Q: A lone phenylalanine sits in a glutamate-rich site on the target, large ribosomal subunit protein eL20 from Methanothermobacter thermautotrophicus.

The target sequence is MKMKTKIFRVKGKFLMGDKLQPFTKELNAIREEEIYERLYSEFGSKHRVPRSKVKIEEIEEISPEEVQDPVVKALVQR

The starting minibinder, 90 residues long, is HNNDLGPNALITVRIFVRLKTGLLLRARARMPRSDWERIRRLARRSKARALRIVEELLRERGFDVELDAERYSLDVYREGGEWRIRVREN

Folding the sequences together gives this model.
Amino acid sequence: MKMKTKIFRVKGKFLMGDKLQPFTKELNAIREEEIYERLYSEFGSKHRVPRSKVKIEEIEEISPEEVQDPVVKALVQR
Amino acid sequence: HNNDLGPNALITVRIFVRLKTGLLLRARARMPRSDWERIRRLARRSKARALRIVEELLRERGFDVELDAERYSLDVYREGGEWRIRVREN
Repeated sequence: MKMKTKIFRVKGKFLMGDKLQPFTKELNAIREEEIYERLYSEFGSKHRVPRSKVKIEEIEEISPEEVQDPVVKALVQR
Repeated sequence: HNNDLGPNALITVRIFVRLKTGLLLRARARMPRSDWERIRRLARRSKARALRIVEELLRERGFDVELDAERYSLDVYREGGEWRIRVREN
């Protein structure tokens, strides 16, 4: 049985230098594991922040109507 | 304000899980009202079995969690017209 892609809103913090920065990200994903892989990879490549300095604090399933990120919104509406 | 729903009426249940790591998970499950009431009764008589059902609900929504009864408690309740399941460490 194949699980369907869902939309998740993820909140947390990452340490940049000595400053703790909050983040909110929205993504399409099937499973929680996929969320971790994509977020840690993004922080590593875009912010040069290792996994040990990223803390994921909240994962929420949201509906397409609740999506705020314009890229994600465009994907789920087409 | 409040609708009298039959036991077969589909409801949306908000599931809130705070893990011992501090992570908060929020999911939504659709089920017949009678299923929610069964979970509520089960939570009082066999917490372990109720938590296994919550694990399966969460897995269906993409969350892989272990909610053993020695580490977690659950509340199944209505609040402000919402149907809720809340799991937290204890």

How do they meet?

A: All structures and binding outcomes here are computed predictions, with no assay behind them. The binder's second strand pairs with a target strand: Leu24 and Arg26 make backbone hydrogen bonds along target Glu57, Ile59 and Glu61. After the binder's second helix, a loop sets Phe63 against that target phenylalanine, Phe8.

Q: What does p.Leu23Met + p.Leu24His + p.Phe63Leu do to the binder?

A: Leu23 originally rests against target Ile56, Glu57 and Glu58, Leu24 pairs with the target strand, and Phe63 contacts target Phe8, Glu32 and Ile59. Predicted affinity is far lower, so the start remains the working design. No reliable binding arrangement emerges, and the damage cannot be assigned to one substitution.

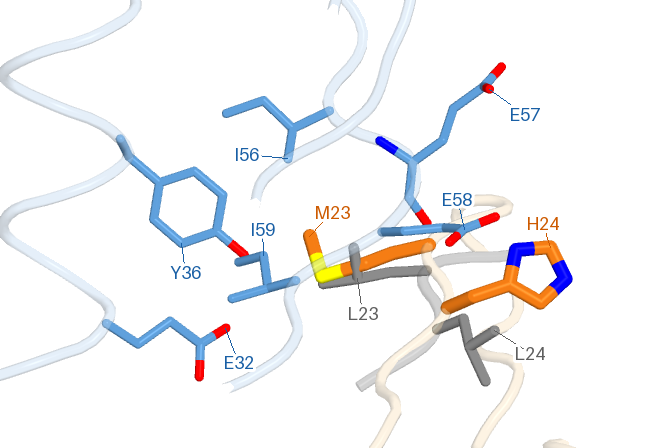
Binder p.Leu23Met + p.Leu24His near target Ile56 to Ile59, with old side chains gray, new ones orange and target residues blue. Dashes in these pictures mark polar contacts in a single prediction; only those that persist from model to model count as bonds in the text.

Q: What about p.Val65Arg?

A: Val65, in a binder loop, has no steady target contact. This mutant has higher predicted affinity and becomes the working design. Arg65 forms a salt bridge with target Glu32, suggesting that a long, positive side chain reaches a charge that valine cannot use.

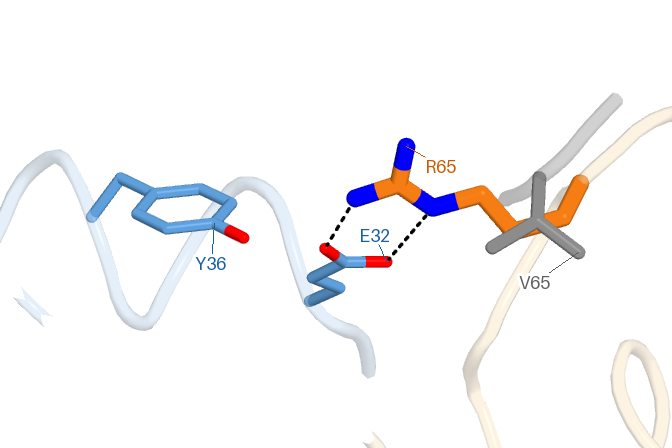
Binder p.Val65Arg with target Glu32 and Tyr36.

Q: And p.Asn8Gly + p.Arg71Lys?

A: Neither loop residue engages the target. Predicted affinity is about the same, and the pair is not kept. The replacements find no steady partners either.

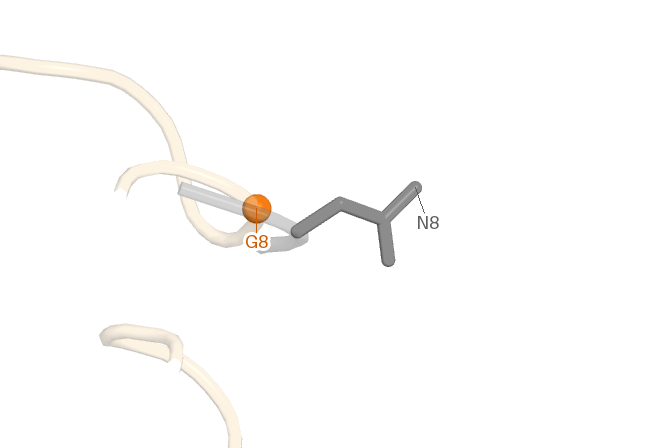
Binder p.Asn8Gly, with no target residue close enough to draw.

Q: How does p.Ser46Asp fare?

A: Ser46 is another loop residue outside the interface. Predicted affinity hardly moves, so serine stays. The aspartate also lacks target contacts, which probably explains why its charge matters little.

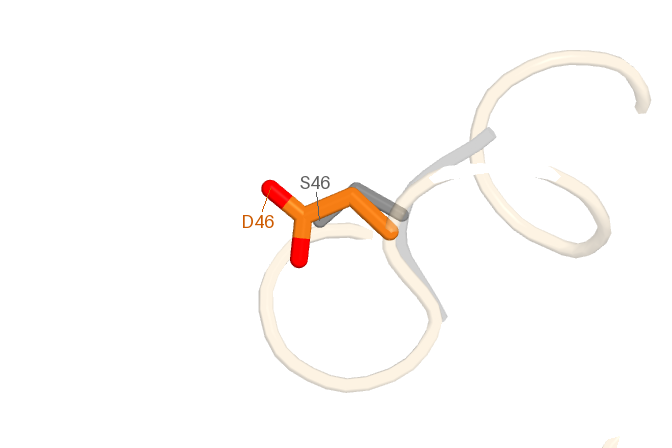
Binder p.Ser46Asp, with no target residue in drawing range.

Q: What happens with p.Leu24Lys + p.Trp36Phe + p.Glu70Arg?

A: Besides its backbone pairing, Leu24 lies against target Glu58. Trp36 in the first helix and Glu70 in a loop make no steady target contact. Predicted affinity is slightly higher, and all three substitutions carry forward. Lys24 keeps leucine's contacts, while the other two remain unengaged. Added positive charge may suit this acidic surface, but no substitution is isolated.

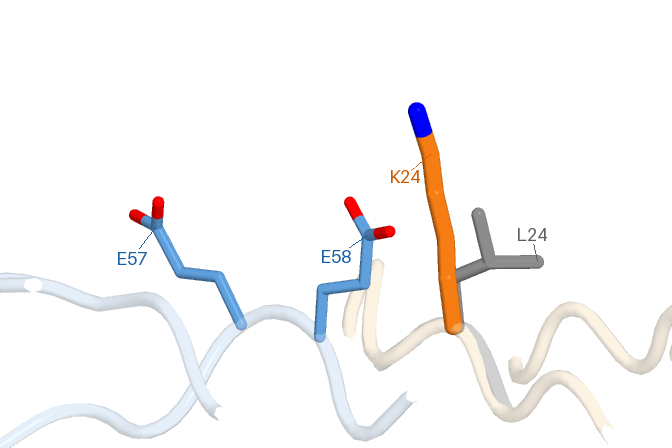
Binder p.Leu24Lys beside target Glu57 and Glu58.

Q: What does p.Arg26Asn change?

A: Arg26 forms a salt bridge with target Glu58, leans on Glu60 and pairs with the backbone of Ile59 and Glu61. The mutant is about level in predicted affinity and is set aside. Asn26 loses the bridge but keeps the backbone bonds, while binder Arg14 gains a bridge to target Glu60. The original bridge seems either dispensable or compensated for.

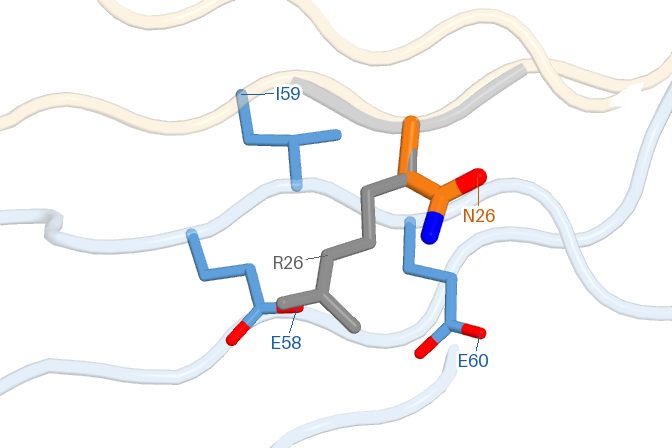
Binder p.Arg26Asn with target Glu58, Ile59 and Glu60.

Q: And p.Lys24Leu + p.Arg84Ile?

A: Lys24 pairs with the target strand and touches its Glu58, whereas Arg84, on the binder's fourth strand, has no target partner. With predicted affinity essentially unchanged, the working design stands. Leu24 makes the same backbone bonds and Ile84 stays out of contact, so the pairing appears to accept either side chain at 24.

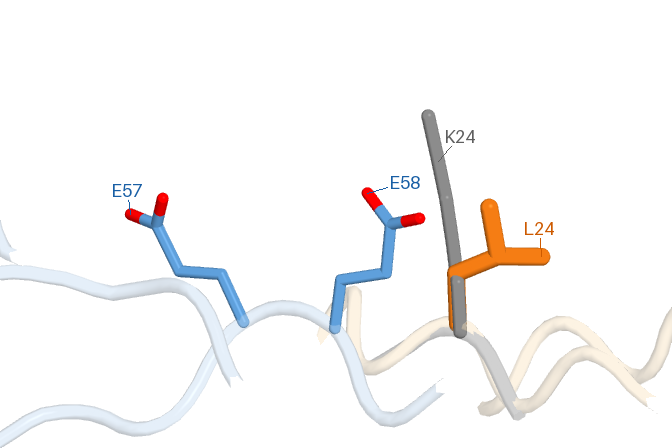
Binder p.Lys24Leu beside target Glu57 and Glu58.

Q: How about p.Asp4Glu + p.Ala27Ser?

A: Loop residue Asp4 has no steady target contact, and Ala27, on the pairing strand, only grazes target Glu61. Slightly higher predicted affinity brings both substitutions into the working design. Ser27 hydrogen-bonds to target Glu61, although binder Arg28 loses a backbone bond to it. Since Glu4 remains unengaged, the new hydroxyl is the likelier contributor, but the two change together.

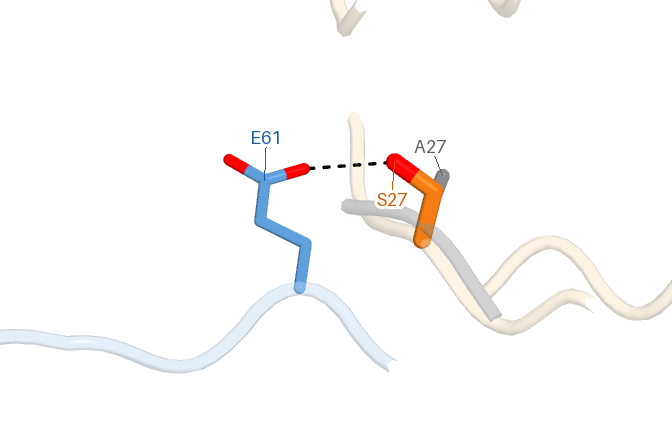
Binder p.Ala27Ser with target Glu61.

Q: What comes of p.Arg28Asn + p.Gly62Glu?

A: Strand residue Arg28 now brushes target Glu61, Ile62, Ser63 and Glu66, and loop residue Gly62 bonds backbone to backbone with target Glu32. Predicted affinity is much lower, and the mutant is dropped. Glu62 lies against target Lys6 without that backbone bond, and binder Arg65 loses a hydrogen bond it has to target Tyr36. A carboxylate may be unwelcome near target Glu32, though Asn28 could also contribute.

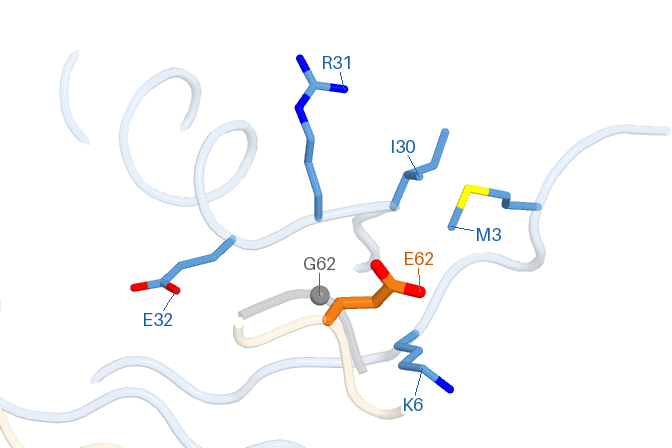
Binder p.Gly62Glu with target Lys6, Ile30, Arg31 and Glu32.

Q: And p.Gly22Asp?

A: Gly22, on the pairing strand, lightly touches target Glu57. This substitution alone makes predicted affinity far lower, so glycine stays. The mutant has no dependable placement on the target. Repulsion from target Glu57, crowding or a backbone shape that needs glycine are possible explanations.

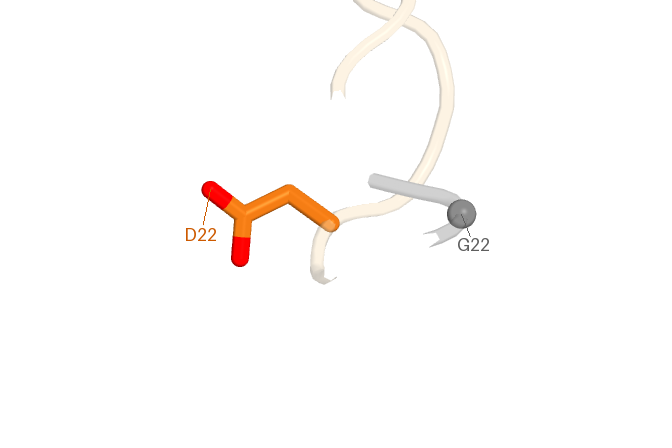
Binder p.Gly22Asp, with the old binder laid onto the new pose and no target residue near enough to draw.

Q: What about p.Leu23Ile + p.Leu25Ile + p.Glu66Lys?

A: Leu23 sits against target Ile56 and Glu57, and Leu25 against target Ile59. The binder's Glu66 is an unengaged loop residue. Predicted affinity is lower, and none of these is kept. Both isoleucines merely skim the target, and Lys66 finds no partner. Branching closer to the backbone may spoil the fit that leucine provides, though the effects are not separated.

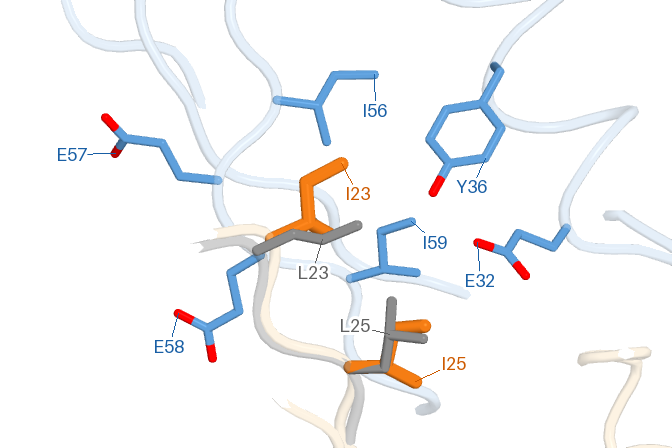
Binder p.Leu23Ile + p.Leu25Ile with target Glu32, Tyr36, Ile56, Glu57 and Ile59.

Q: How does p.Gly62Tyr compare?

A: Gly62 supplies the backbone bond to target Glu32. Predicted affinity stays roughly where it is, and glycine is retained. Tyr62 gives up that bond but makes one to the backbone of target Lys4 and spreads over Lys6, Phe8, Ile30 and Arg31. These gains plausibly offset the loss.

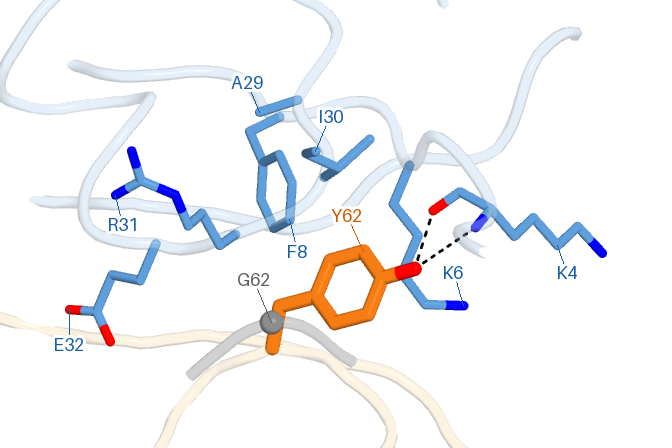
Binder p.Gly62Tyr among target Lys4, Lys6, Phe8, Ile30, Arg31 and Glu32.

Q: And p.Arg61Tyr + p.Phe63Gly?

A: Arg61, on the binder's second helix, forms a salt bridge with target Glu61, while Phe63 nestles against target Phe8, Glu32 and Ile59. Far lower predicted affinity rules this mutant out. Tyr61 reaches target Phe8 and the backbone of Ile59 but cannot form the bridge, and Gly63 scarcely meets target Glu32. Losing the ring's hydrophobic packing is a likely cause, possibly alongside the lost charge.

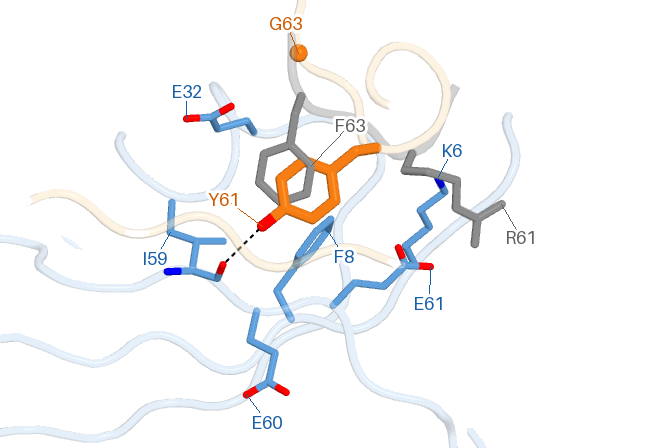
Binder p.Arg61Tyr + p.Phe63Gly with target Phe8, Glu32, Ile59 and Glu61.

Q: What does p.Gly62Glu + p.Phe63Val give?

A: Both original residues contact target Glu32, with Phe63 also covering target Phe8 and Ile59. Predicted affinity is again far lower, and the pair is discarded. With no trustworthy complex to inspect, one can only infer that the added negative charge, the smaller hydrophobic group or both unsettle the loop.

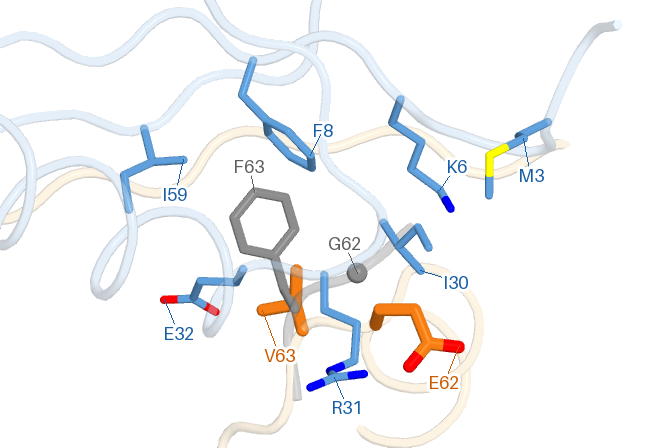
Binder p.Gly62Glu + p.Phe63Val with target Lys6, Phe8, Glu32 and Ile59.

Q: What about p.Lys24Leu + p.Ser27Ala + p.Arg70Glu?

A: Lys24 pairs with the target strand, Ser27 bonds to target Glu61, and Arg70 has no steady partner. Restoring these starting residues gives lower predicted affinity, so the working design holds. Leu24 preserves the pairing and Glu70 stays unengaged, but Ala27 loses the hydrogen bond. That loss and the more negative overall charge could both count.

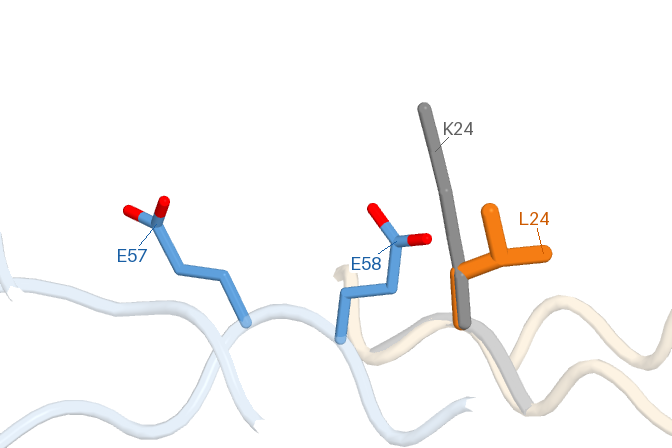
Binder p.Lys24Leu with target Glu57 and Glu58.

Q: And p.Lys24Leu + p.Arg61His + p.Arg70Glu?

A: Lys24 and Arg70 begin as just described, and Arg61 has its salt bridge to target Glu61. There is no appreciable change in predicted affinity, and the mutant is not adopted. His61 still lies against target Glu61 and hydrogen-bonds to it, apparently an adequate replacement. As this mutant and the previous one share the reversions at 24 and 70, the comparison points toward Ser27 being useful, unless His61 masks a cost.

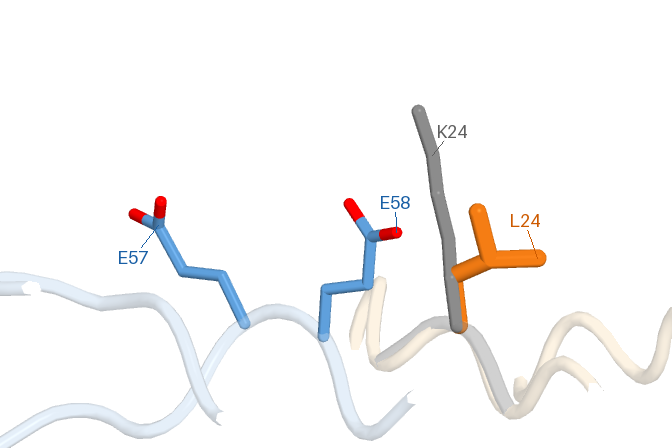
Binder p.Lys24Leu next to target Glu57 and Glu58.

Q: How does p.Arg61Asp + p.Asp64Tyr turn out?

A: Arg61 pairs its charge with target Glu61, and loop residue Asp64 now only brushes target Glu32. Predicted affinity is much lower, and neither substitution is retained. Asp61 bridges to target Lys6 but sits close to the negative Glu61, while Tyr64 rests on target Arg31. Binder Ser27 and Arg65 lose their hydrogen bonds. Charge repulsion is a reasonable explanation, though Tyr64 may share the blame.

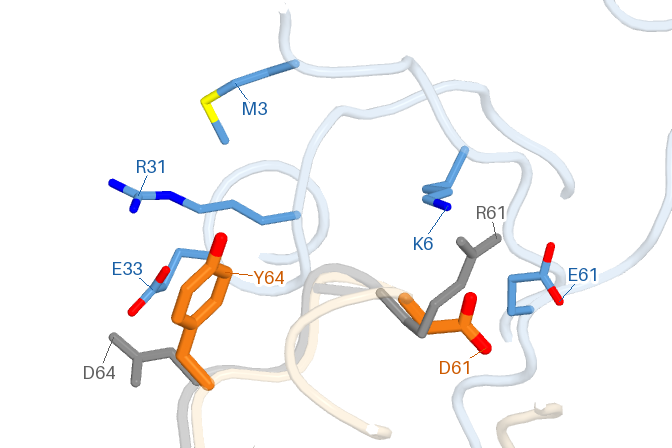
Binder p.Arg61Asp + p.Asp64Tyr with target Lys6, Arg31, Glu33 and Glu61.

Q: What happens with p.Leu23His + p.Phe63Tyr?

A: Leu23 contacts target Ile56 and Glu57, and Phe63 occupies the patch around target Phe8 and Ile59. The mutant comes out far lower in predicted affinity and is left behind. Its position on the target is uncertain. Both substitutions put polar groups into largely hydrophobic contacts, where shedding water may be costly.

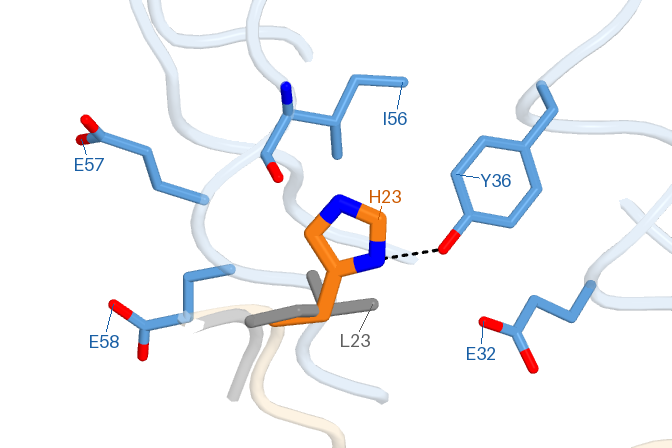
Binder p.Leu23His with target Tyr36, Ile56, Glu57 and Glu58.

Q: And p.Gly62Trp + p.Phe63Ile + p.Asp64Ala?

A: Gly62 bonds to target Glu32, Asp64 grazes it, and Phe63 lies against it and target Phe8 and Ile59. Predicted affinity is lower, leaving the working design in place. Trp62 covers target Phe8, Ile35 and Ile59 and hydrogen-bonds to Glu61, while Ile63 and Ala64 make only glancing contact. Tryptophan may partly take over phenylalanine's role, which could explain why the drop is milder than in other mutants lacking Phe63.

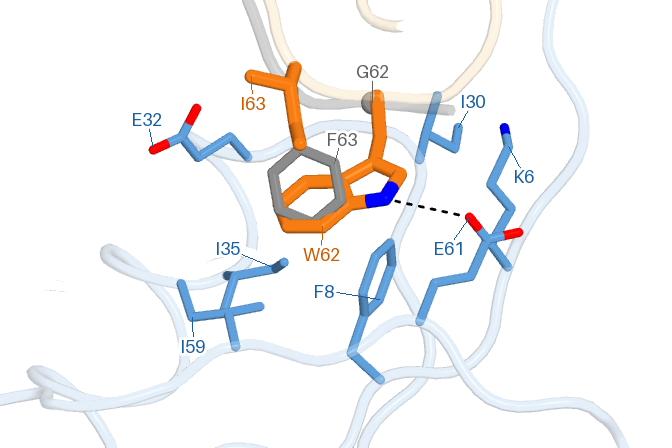
Binder p.Gly62Trp + p.Phe63Ile with target Phe8, Glu32, Ile35, Ile59 and Glu61.

Q: Which design is best overall?

A: It is the working design carrying p.Asp4Glu + p.Leu24Lys + p.Ala27Ser + p.Trp36Phe + p.Val65Arg + p.Glu70Arg. Its predicted affinity is far higher than the starting design's, and its interface is modelled with confidence.

Its sequence is HNNELGPNALITVRIFVRLKTGLKLRSRARMPRSDFERIRRLARRSKARALRIVEELLRERGFDRELDARRYSLDVYREGGEWRIRVREN

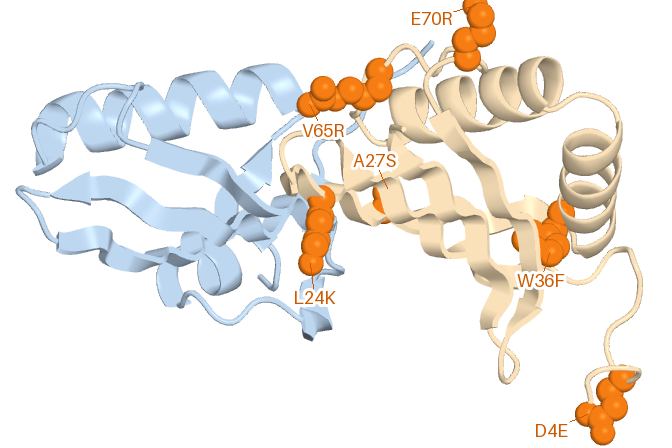
The whole final complex, with the target pale blue, the binder pale orange and side chains that differ from the start as orange spheres.

Q: What does this target want from a binder?

A: The predictions favor a strand whose backbone at binder positions 24 and 26 pairs with target Glu57, Ile59 and Glu61. Those side chains have some freedom: leucine or lysine at 24, arginine or asparagine at 26. Around them, the preferred residues are glycine at 22 and leucines at 23 and 25, facing target Ile56 and Ile59. Phenylalanine at 63 covers target Phe8 and Ile59. Every mutant replacing it has lower predicted affinity, though each carries other substitutions too.

The target's glutamates favor positive or hydrogen-bonding partners: most clearly arginine at binder position 65 for Glu32, then arginine or histidine at 61 and probably serine at 27 for Glu61. Binder position 62 accepts glycine or tyrosine. The predictions argue against aspartate at 22 and, on the less direct evidence of combined substitutions, against acidic residues at 61 or 62, isoleucines at 23 and 25, and smaller or more polar side chains at 63.